# Mutating an antibody Fv against an ImmA/IrrE family metallo-endopeptidase

The target is an ImmA/IrrE family metallo-endopeptidase from Cyanophyceae, possibly a single domain of it: MEWQAQYFASCLLMPKHILEEKRYKYDLTNWKDLYKMKDEFGVTISNLVHRLKSLNWIVHDPNSKQIYLGEAVPSRKKE

The starting Fv, numbered sequentially along each chain: VH: EVQLQQSGTVLARPGASVKMSCEASGYTFTNFDIHWVKQRPGQGLEWIGAIDPEDGDTSYIQKFKGKAKLTAVTSTTSVYMELSSLTNEDSAVYYCTLGLDFNLLGYWGQGTLVTVSA VL: EIVLTQSPVTLSVTPGDSVSLSCRASRDIDRQLHWFQQTSHESPRLLIKYASTLDSGIPSRFSGSGSGTDFTLSINSVETEDFGMYFCQQGDSEPVTFGGGTKLEIK

Co-folded model of the target and the binder:
């Protein structure tokens, strides 16, 4: 129940189409950009990071600050 | 074992500049940002800014833009903070800290005391 | 900027007492709240990370709870080495901010 509520809230607060519209404004491998992005959505940094990981847009090693682009990340080209 | 070793106490005059160091060991230097925190005697903790040691990218709280300058040297796994135009308000202990996931400041240097007096 | 408000400012207790310290955030920070202890002339020591997780080597008499905006650090049966300053820190937003601290002192 709690997991399902958190999942639905994440999807309502950070709709995939809106994330795609904003994709080109941010370097998703850059923490400073992720912090700006989460402020734009009005969510916490952990909300944003978990959402992006669930979409396979980023991969994050918890023992490093390194963030890599995931297989499903939209191109920054064209917009 | 993660360690952040800071340079020693600085006695400085108003208007001078000081450059202090933070040498990191016990982890891969470019894996985490180094943050700096100010603590005046008997007061709380004030975040100054952070540096990404991989590319030298920095962020500062507005109060310290133009006041503090952070640099990193990968070959010696060291970060430096330079404070310029010192006043007695700059007298404080300055800590370097290791920024873990979501900016948890998990490991701290021993601090560098800066005393500014005429 | 996220403001963290700690209360009380000072807490005077006798060893063996159990206490709770409050930290309130000006907006939702999920569980991105961390607790530190600072004894005289030393750097801050991490106690609790992510609201409720004890850091390695921290005694089990320390515990943390809360999420969102209201957080509590509890010390069950205060020992003499526990006296000092306690700060909360948030990592949800830049700039990183700290609470003003609670001084735990011997009565």
């Amino acid at each position: 129940m709690e997991w399902q509520a958190q999942y639905f809230a994440s999807c309502l607060l950070m709709p995939k189409h809106i994330l795609e519209e904003k994709r080109y404004k941010y370097d998703l491998t850059n923490w400073k950009d992720l912090y700006k992005m989460k402020d734009e959505f009005g969510v916490t940094i952990s909300n944003l990071v978990h959402r992006l990981k669930s979409l396979n847009w980023i991969v994050h090693d918890p023992n490093s600050k390194q963030i890599y682009l995931g297989e499903a990340v939209p191109s920054r080209k064209k917009e | 074992e993660v360690q952040l070793q800071q340079s020693g106490t600085v006695l400085a005059r108003p208007g001078a500049s000081v450059k202090m160091s933070c040498e990191a060991s016990g982890y891969t230097f470019t894996n985490f940002d180094i943050h700096w925190v100010k603590q005046r005697p008997g007061q709380g903790l004030e975040w100054i800014g952070a540096i990404d040691p991989e590319d030298g990218d920095t962020s500062y709280i507005q109060k310290f833009k133009g006041k503090a300058k952070l640099t990193a040297v990968t070959s010696t796994t060291s970060v430096y903070m330079e404070l310029s135009s010192l006043t007695n308000e700059d007298s404080a202990v300055y800590y370097c800290t290791l920024g873990l996931d979501f900016n948890l400041l998990g490991y701290w240097g021993q601090g560098t005391l800066v005393t500014v007096s005429a | 900027e996220i403001v963290l408000t700690q209360s009380p400012v000072t807490l005077s207790v006798t060893p063996g007492d159990s206490v709770s310290l409050s930290c309130r955030a000006s907006r939702d920070i999920d569980r991105q709240l961390h607790w530190f202890q600072q004894t005289s002339h030393e750097s801050p020591r991490l106690l609790i990370k992510y609201a409720s997780t004890l850091d390695s080597g921290i005694p089990s008499r320390f515990s943390g709870s809360g999420s969102g905006t209201d957080f509590t650090l509890s010390i069950n049966s205060v020992e003499t080495e526990d006296f000092g300053m306690y700060f909360c820190q948030q990592g949800d937003s830049e700039p990183v901010t700290f609470g003003g601290g609670t001084k735990l002192e011997i009565k």

All structures and binding outcomes here are computed predictions, not laboratory measurements.

## Heavy-chain Asp52Phe and Phe102Pro

Problem: The starting design has no reliable pose, so its contacts are unknown. Do these mutations favour or disfavour binding?

Solution: They disfavour predicted binding and are dropped. The variant cannot be placed reliably either, so contacts offer no explanation.

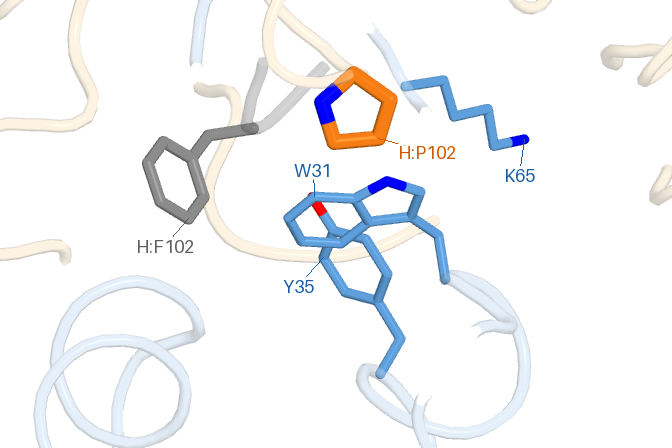
Heavy-chain Phe102Pro near target Trp31, Tyr35 and Lys65, with the old binder overlaid on the new pose (old side chain gray, new orange, target blue). The close-ups each come from a single predicted structure, whose polar contacts are dashed; the text follows the consensus of the predictions, so the two can differ.

## Light-chain Asp92Tyr

Problem: Light-chain Asp92 has no established contacts. Does Asp92Tyr cost anything in binding?

Solution: Yes, predicted binding falls, and the starting design stays. The pose remains too uncertain to suggest why.

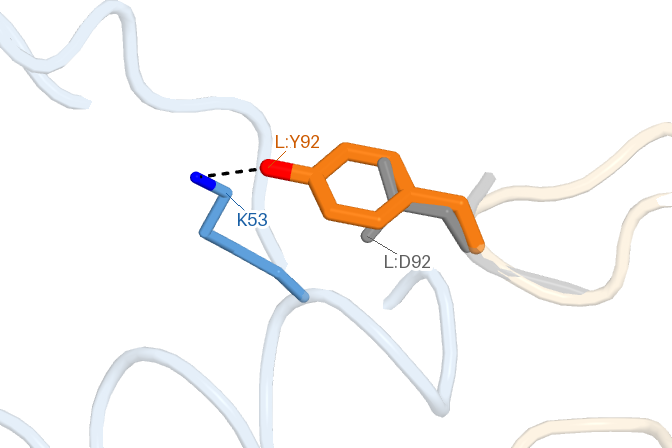
Light-chain Asp92Tyr near target Lys53, with the old binder overlaid on the new pose.

## Heavy-chain Asp101Gly

Problem: Asp101, in CDR-H3, also has no known partners. Predict the consequence of Asp101Gly for target engagement.

Solution: Much stronger engagement is predicted, making this the best design so far. A pose emerges in which Gly101 grazes target Trp31, His60, Ser64 and Lys65. Removing a charged side chain probably lets the loop settle closely there.

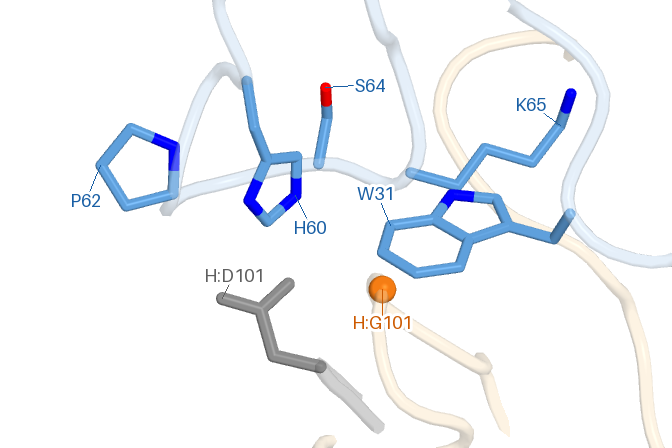
Heavy-chain Asp101Gly near target Trp31, His60, Ser64 and Lys65.

## Heavy-chain Asp52Asn and light-chain Gly91Asp

Problem: Asp52 forms a salt bridge with target Lys65, and the Gly91 backbone hydrogen-bonds to target Tyr35. Are these mutations likely to harm binding?

Solution: Yes, the predicted harm is large, and the pose becomes unreliable. Losing the salt bridge, crowding target Tyr35, or both may be responsible.

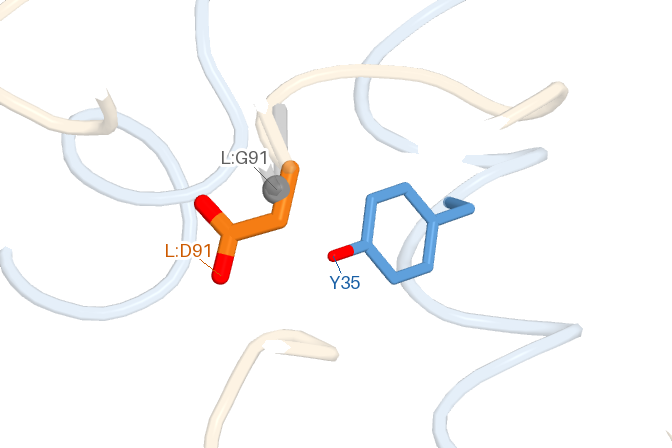
Light-chain Gly91Asp near target Tyr35.

## Heavy-chain Gly101Asn

Problem: Gly101 skims target Trp31, His60, Ser64 and Lys65. Comment on whether Gly101Asn favours or disfavours binding.

Solution: It disfavours predicted binding, although asparagine hydrogen-bonds to target His60 and the backbone of target Pro62 and Ser64. Heavy-chain Asp33, Leu100 and Phe102 lose packing against target Lys65, Asn63 and His60 respectively, suggesting that the added side chain displaces its neighbours.

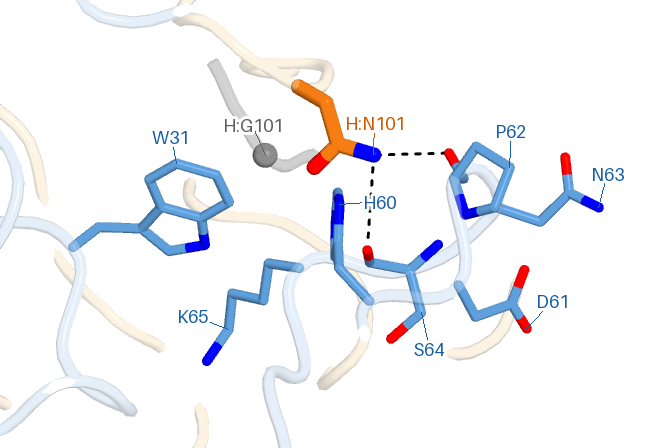
Heavy-chain Gly101Asn near target His60, Pro62 and Ser64.

## Heavy-chain Leu100Gly

Problem: Leu100 rests against target Asn63. Does Leu100Gly cost anything in binding?

Solution: No, predicted binding improves, and the mutation is kept. Gly100 only brushes target Ser64 and Lys65, but heavy-chain Gly101 gains a backbone-to-backbone hydrogen bond with target Ser64. A slimmer, more flexible loop probably lets the backbones meet.

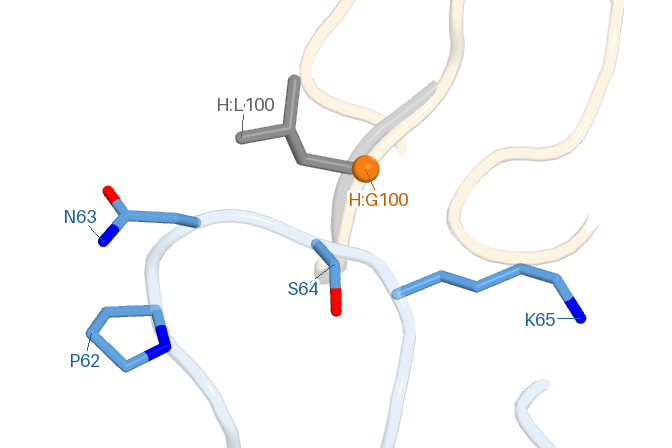
Heavy-chain Leu100Gly near target Asn63, Ser64 and Lys65.

## Heavy-chain Thr58Leu and light-chain Glu94Thr

Problem: The Thr58 backbone hydrogen-bonds to target Lys32, while Glu94 lies against target Tyr35. Predict how these mutations affect engagement.

Solution: Much weaker engagement is expected. Leu58 keeps the backbone bond, but Thr94 makes no consistent contact. Lost packing against target Tyr35 is a plausible cause, though neither mutation is tested alone.

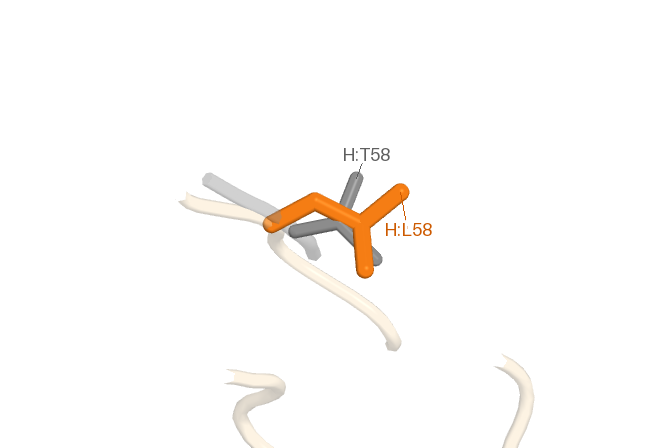
Heavy-chain Thr58Leu, with no target residue close enough to draw.

## Heavy-chain Asp52Glu and light-chain Asp92Tyr

Problem: Asp52 pairs with target Lys65. Asp92 holds target Lys38 by a salt bridge and a backbone hydrogen bond, touches target Thr44 and hydrogen-bonds to the target Ile45 backbone. Are these mutations likely to be harmful?

Solution: Yes, severe harm is predicted, with no dependable pose. Tyrosine cannot form the salt bridge, and the longer glutamate may sit poorly; either could matter.

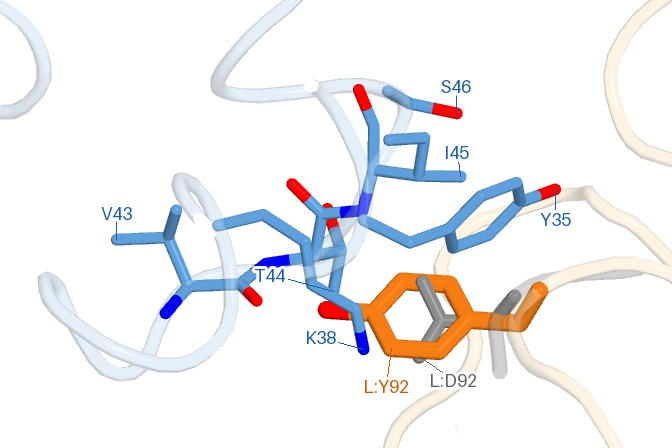
Light-chain Asp92Tyr overlaid on the earlier pose, near target Lys38, Thr44 and Ile45.

## Heavy-chain Asp57Gly and Phe102Val

Problem: Asp57 forms a salt bridge with target Lys32, and Phe102 nestles among target Trp31, Ile45, Val49 and His60. Do these mutations favour or disfavour binding?

Solution: They strongly disfavour predicted binding, and the Fv finds no clear position. Removing a charge pair and shrinking a hydrophobic anchor could each contribute.

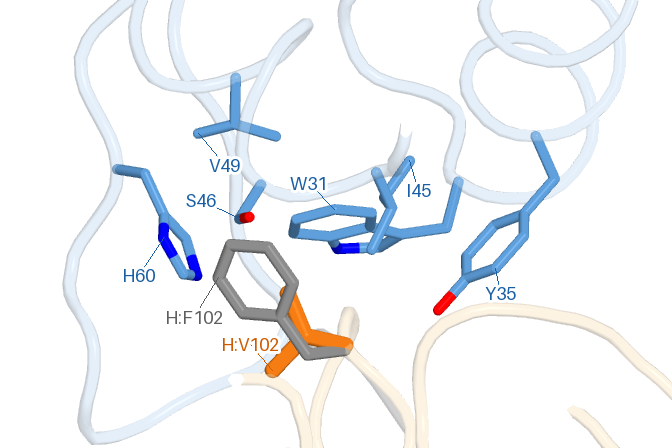
Heavy-chain Phe102Val near target Trp31, Ile45, Val49 and His60.

## Heavy-chain Asn31Glu and Asn103Leu

Problem: Asn31 touches target Ser64 and bonds backbone-to-backbone with target Lys65; Asn103 scarcely reaches target Tyr35. Do these mutations cost any binding?

Solution: No cost; predicted binding roughly holds, but neither is kept. Glu31 preserves both contacts and Leu103 packs against target Tyr35, while heavy-chain Gly101 loses its bond to target Ser64. Gain and loss may cancel.

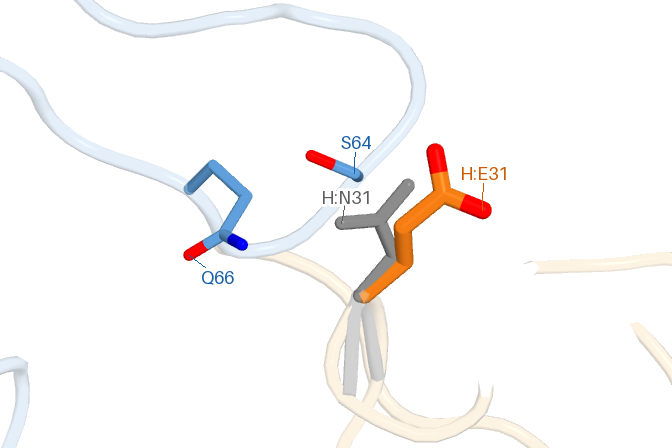
Heavy-chain Asn31Glu near target Ser64 and Gln66.

## Heavy-chain Asn103Ile

Problem: Asn103 makes only glancing contact with target Tyr35. Predict the consequence of Asn103Ile for engagement.

Solution: Weaker engagement is predicted. Isoleucine meets target Tyr35, but heavy-chain Gly101 and Thr30 lose backbone bonds to target Ser64 and Gln66 respectively. The leucine variant loses only the first, so branching close to the backbone may be more disruptive.

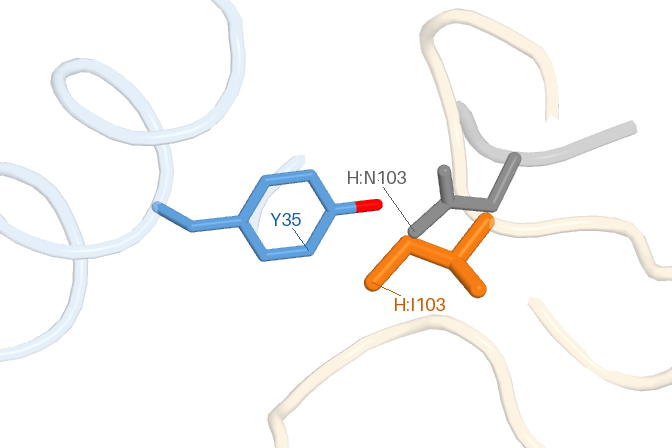
Heavy-chain Asn103Ile near target Tyr35.

## Heavy-chain Asn31Glu and light-chain Asp92Ser

Problem: Asn31 contacts target Ser64 and Lys65; Asp92 engages target Lys38, Thr44 and Ile45. Is this pair of mutations likely to harm binding?

Solution: Yes, predicted binding drops sharply, leaving no trustworthy pose. Since Asn31Glu is tolerated alongside Asn103Leu, the likelier cause is serine's lack of a charge to pair with target Lys38.

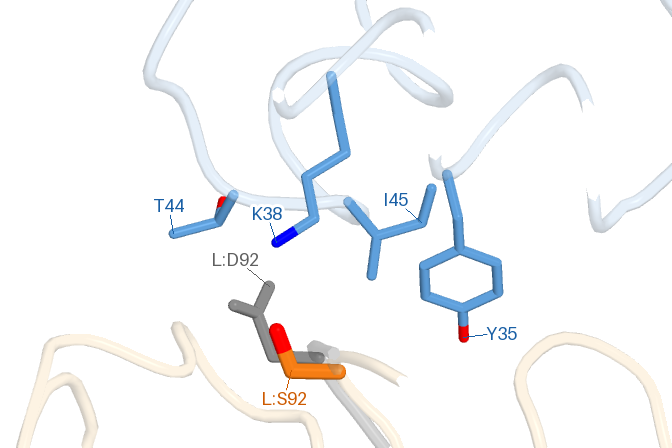
Light-chain Asp92Ser overlaid on the earlier pose, near target Lys38, Thr44 and Ile45.

## Heavy-chain Thr58Glu

Problem: Thr58 bonds to target Lys32 through its backbone. Comment on whether Thr58Glu favours or disfavours binding.

Solution: It is predicted to do neither, and threonine stays. Glu58 keeps the same bond, which probably depends little on the side chain.

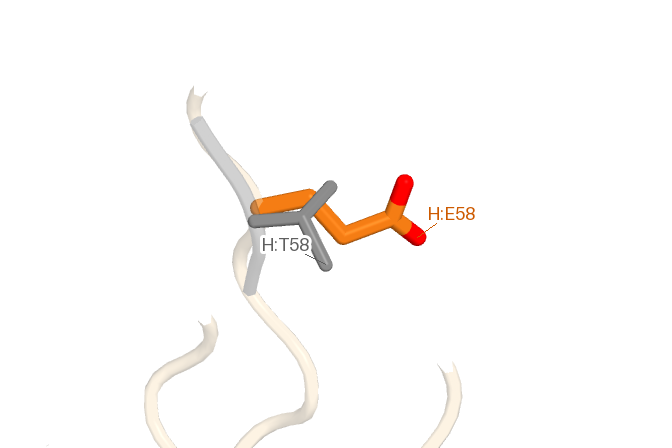
Heavy-chain Thr58Glu, with no target residue near enough to show.

## Heavy-chain Gly101Arg and Phe102Tyr

Problem: Gly101 bonds to the target Ser64 backbone, and Phe102 contacts target Trp31, Ile45, Val49 and His60. Do these mutations cost anything in binding?

Solution: Yes, modelled binding weakens. Arg101 keeps the backbone bond and packs against target Trp31, His60 and Pro62, hydrogen-bonding to the latter two. Tyr102 gains a backbone bond to target Tyr35 but leaves target His60. Arginine may crowd the ring aside, although the two effects cannot be separated.

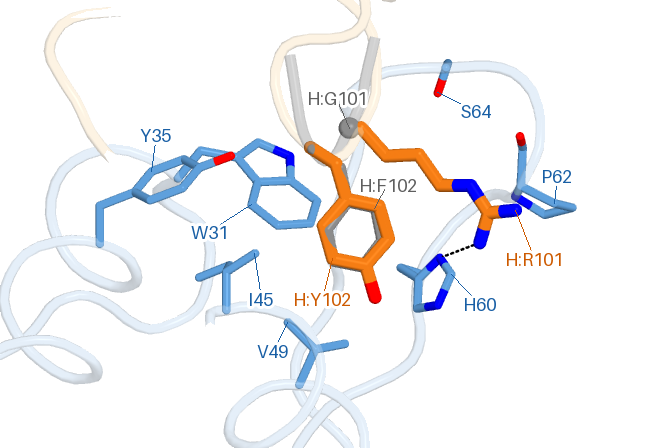
Heavy-chain Gly101Arg and Phe102Tyr near target Trp31, Tyr35, His60 and Pro62.

## Light-chain Asp92Met and Glu94Leu

Problem: Asp92 engages target Lys38, Thr44 and Ile45, and Glu94 leans on target Tyr35. Predict the effect of these mutations on engagement.

Solution: Far weaker engagement is expected, with no settled pose. Both acids become hydrophobic, and losing the salt bridge to target Lys38 probably contributes.

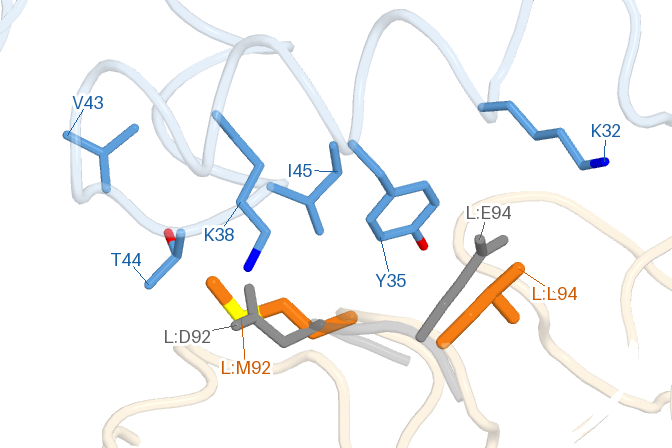
Light-chain Asp92Met and Glu94Leu overlaid on the earlier pose, near target Tyr35 and Lys38.

## Light-chain Asp92Glu and Glu94Tyr

Problem: Again, Asp92 engages target Lys38, Thr44 and Ile45, and Glu94 touches target Tyr35. Are these mutations likely to be harmful?

Solution: No, they are predicted to be beneficial, and both are kept. Glu92 retains aspartate's contacts and adds packing against target Ile45, while Tyr94 lies against target Lys32 and Tyr35. Heavy-chain Ser59 gains a hydrogen bond to target Lys32, and light-chain Asp30 trades contact with target Ser46 for one to target Thr44. Retained charge at 92 plus broader packing may explain the gain, but neither mutation can be credited alone.

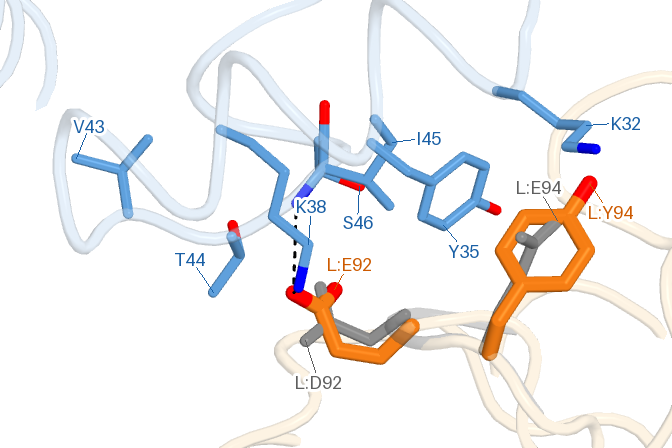
Light-chain Asp92Glu and Glu94Tyr near target Lys32, Tyr35, Lys38 and Ile45.

## Heavy-chain Asn31Glu

Problem: Asn31 touches target Ser64 and bonds to the target Lys65 backbone. Does Asn31Glu alone favour or disfavour binding?

Solution: Neither; predicted binding is about the same, and asparagine stays. Both contacts persist, which may be why, although Glu31 approaches the like-charged target Asp61 and heavy-chain Glu54 loses its salt bridge to target Lys65.

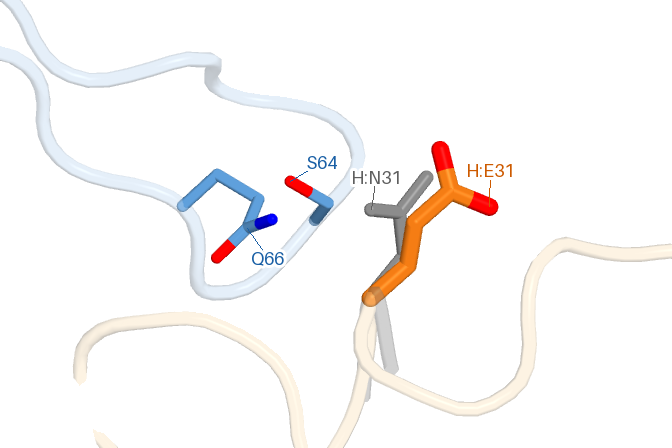
Heavy-chain Asn31Glu near target Ser64 and Gln66.

## Heavy-chain Leu100Gly and Asp101Gly with light-chain Asp92Glu and Glu94Tyr

The best design overall carries these four mutations, with a confidently modelled interface and far better predicted binding than the start: VH: EVQLQQSGTVLARPGASVKMSCEASGYTFTNFDIHWVKQRPGQGLEWIGAIDPEDGDTSYIQKFKGKAKLTAVTSTTSVYMELSSLTNEDSAVYYCTLGGGFNLLGYWGQGTLVTVSA VL: EIVLTQSPVTLSVTPGDSVSLSCRASRDIDRQLHWFQQTSHESPRLLIKYASTLDSGIPSRFSGSGSGTDFTLSINSVETEDFGMYFCQQGESYPVTFGGGTKLEIK

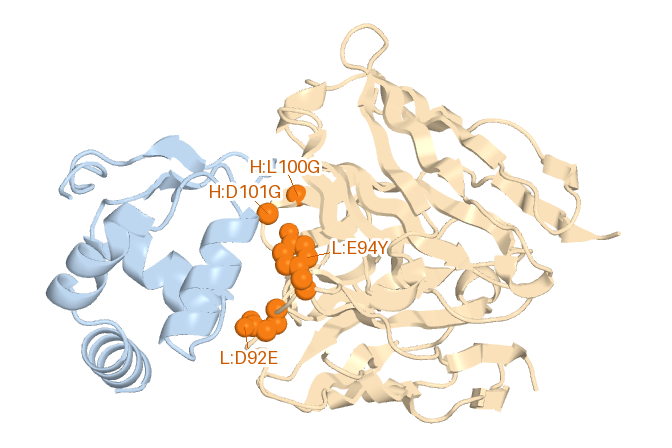
The whole complex, with the target pale blue, the binder pale orange and mutated side chains as orange spheres.

The predictions favour acids facing the target's lysines: heavy-chain Asp33, Asp52 and Glu54 at Lys65, heavy-chain Asp57 at Lys32, and light-chain Glu92 or Asp92 at Lys38. They also favour aromatic packing, with heavy-chain Phe102 against target Trp31, Ile45, Val49 and His60, and light-chain Tyr94 against target Lys32 and Tyr35, although these preferences rest largely on contacts and paired mutations.

The clearest single-mutation evidence supports glycine at heavy-chain 100 and 101, apparently letting the backbone reach target Ser64. Heavy-chain 31 and 58, which bond through their backbones, tolerate glutamate. The predictions argue against bulk at heavy-chain 101, isoleucine at heavy-chain 103 and uncharged residues at light-chain 92, and, less certainly, against shrinking heavy-chain Phe102 or replacing heavy-chain Asp52 or light-chain Gly91.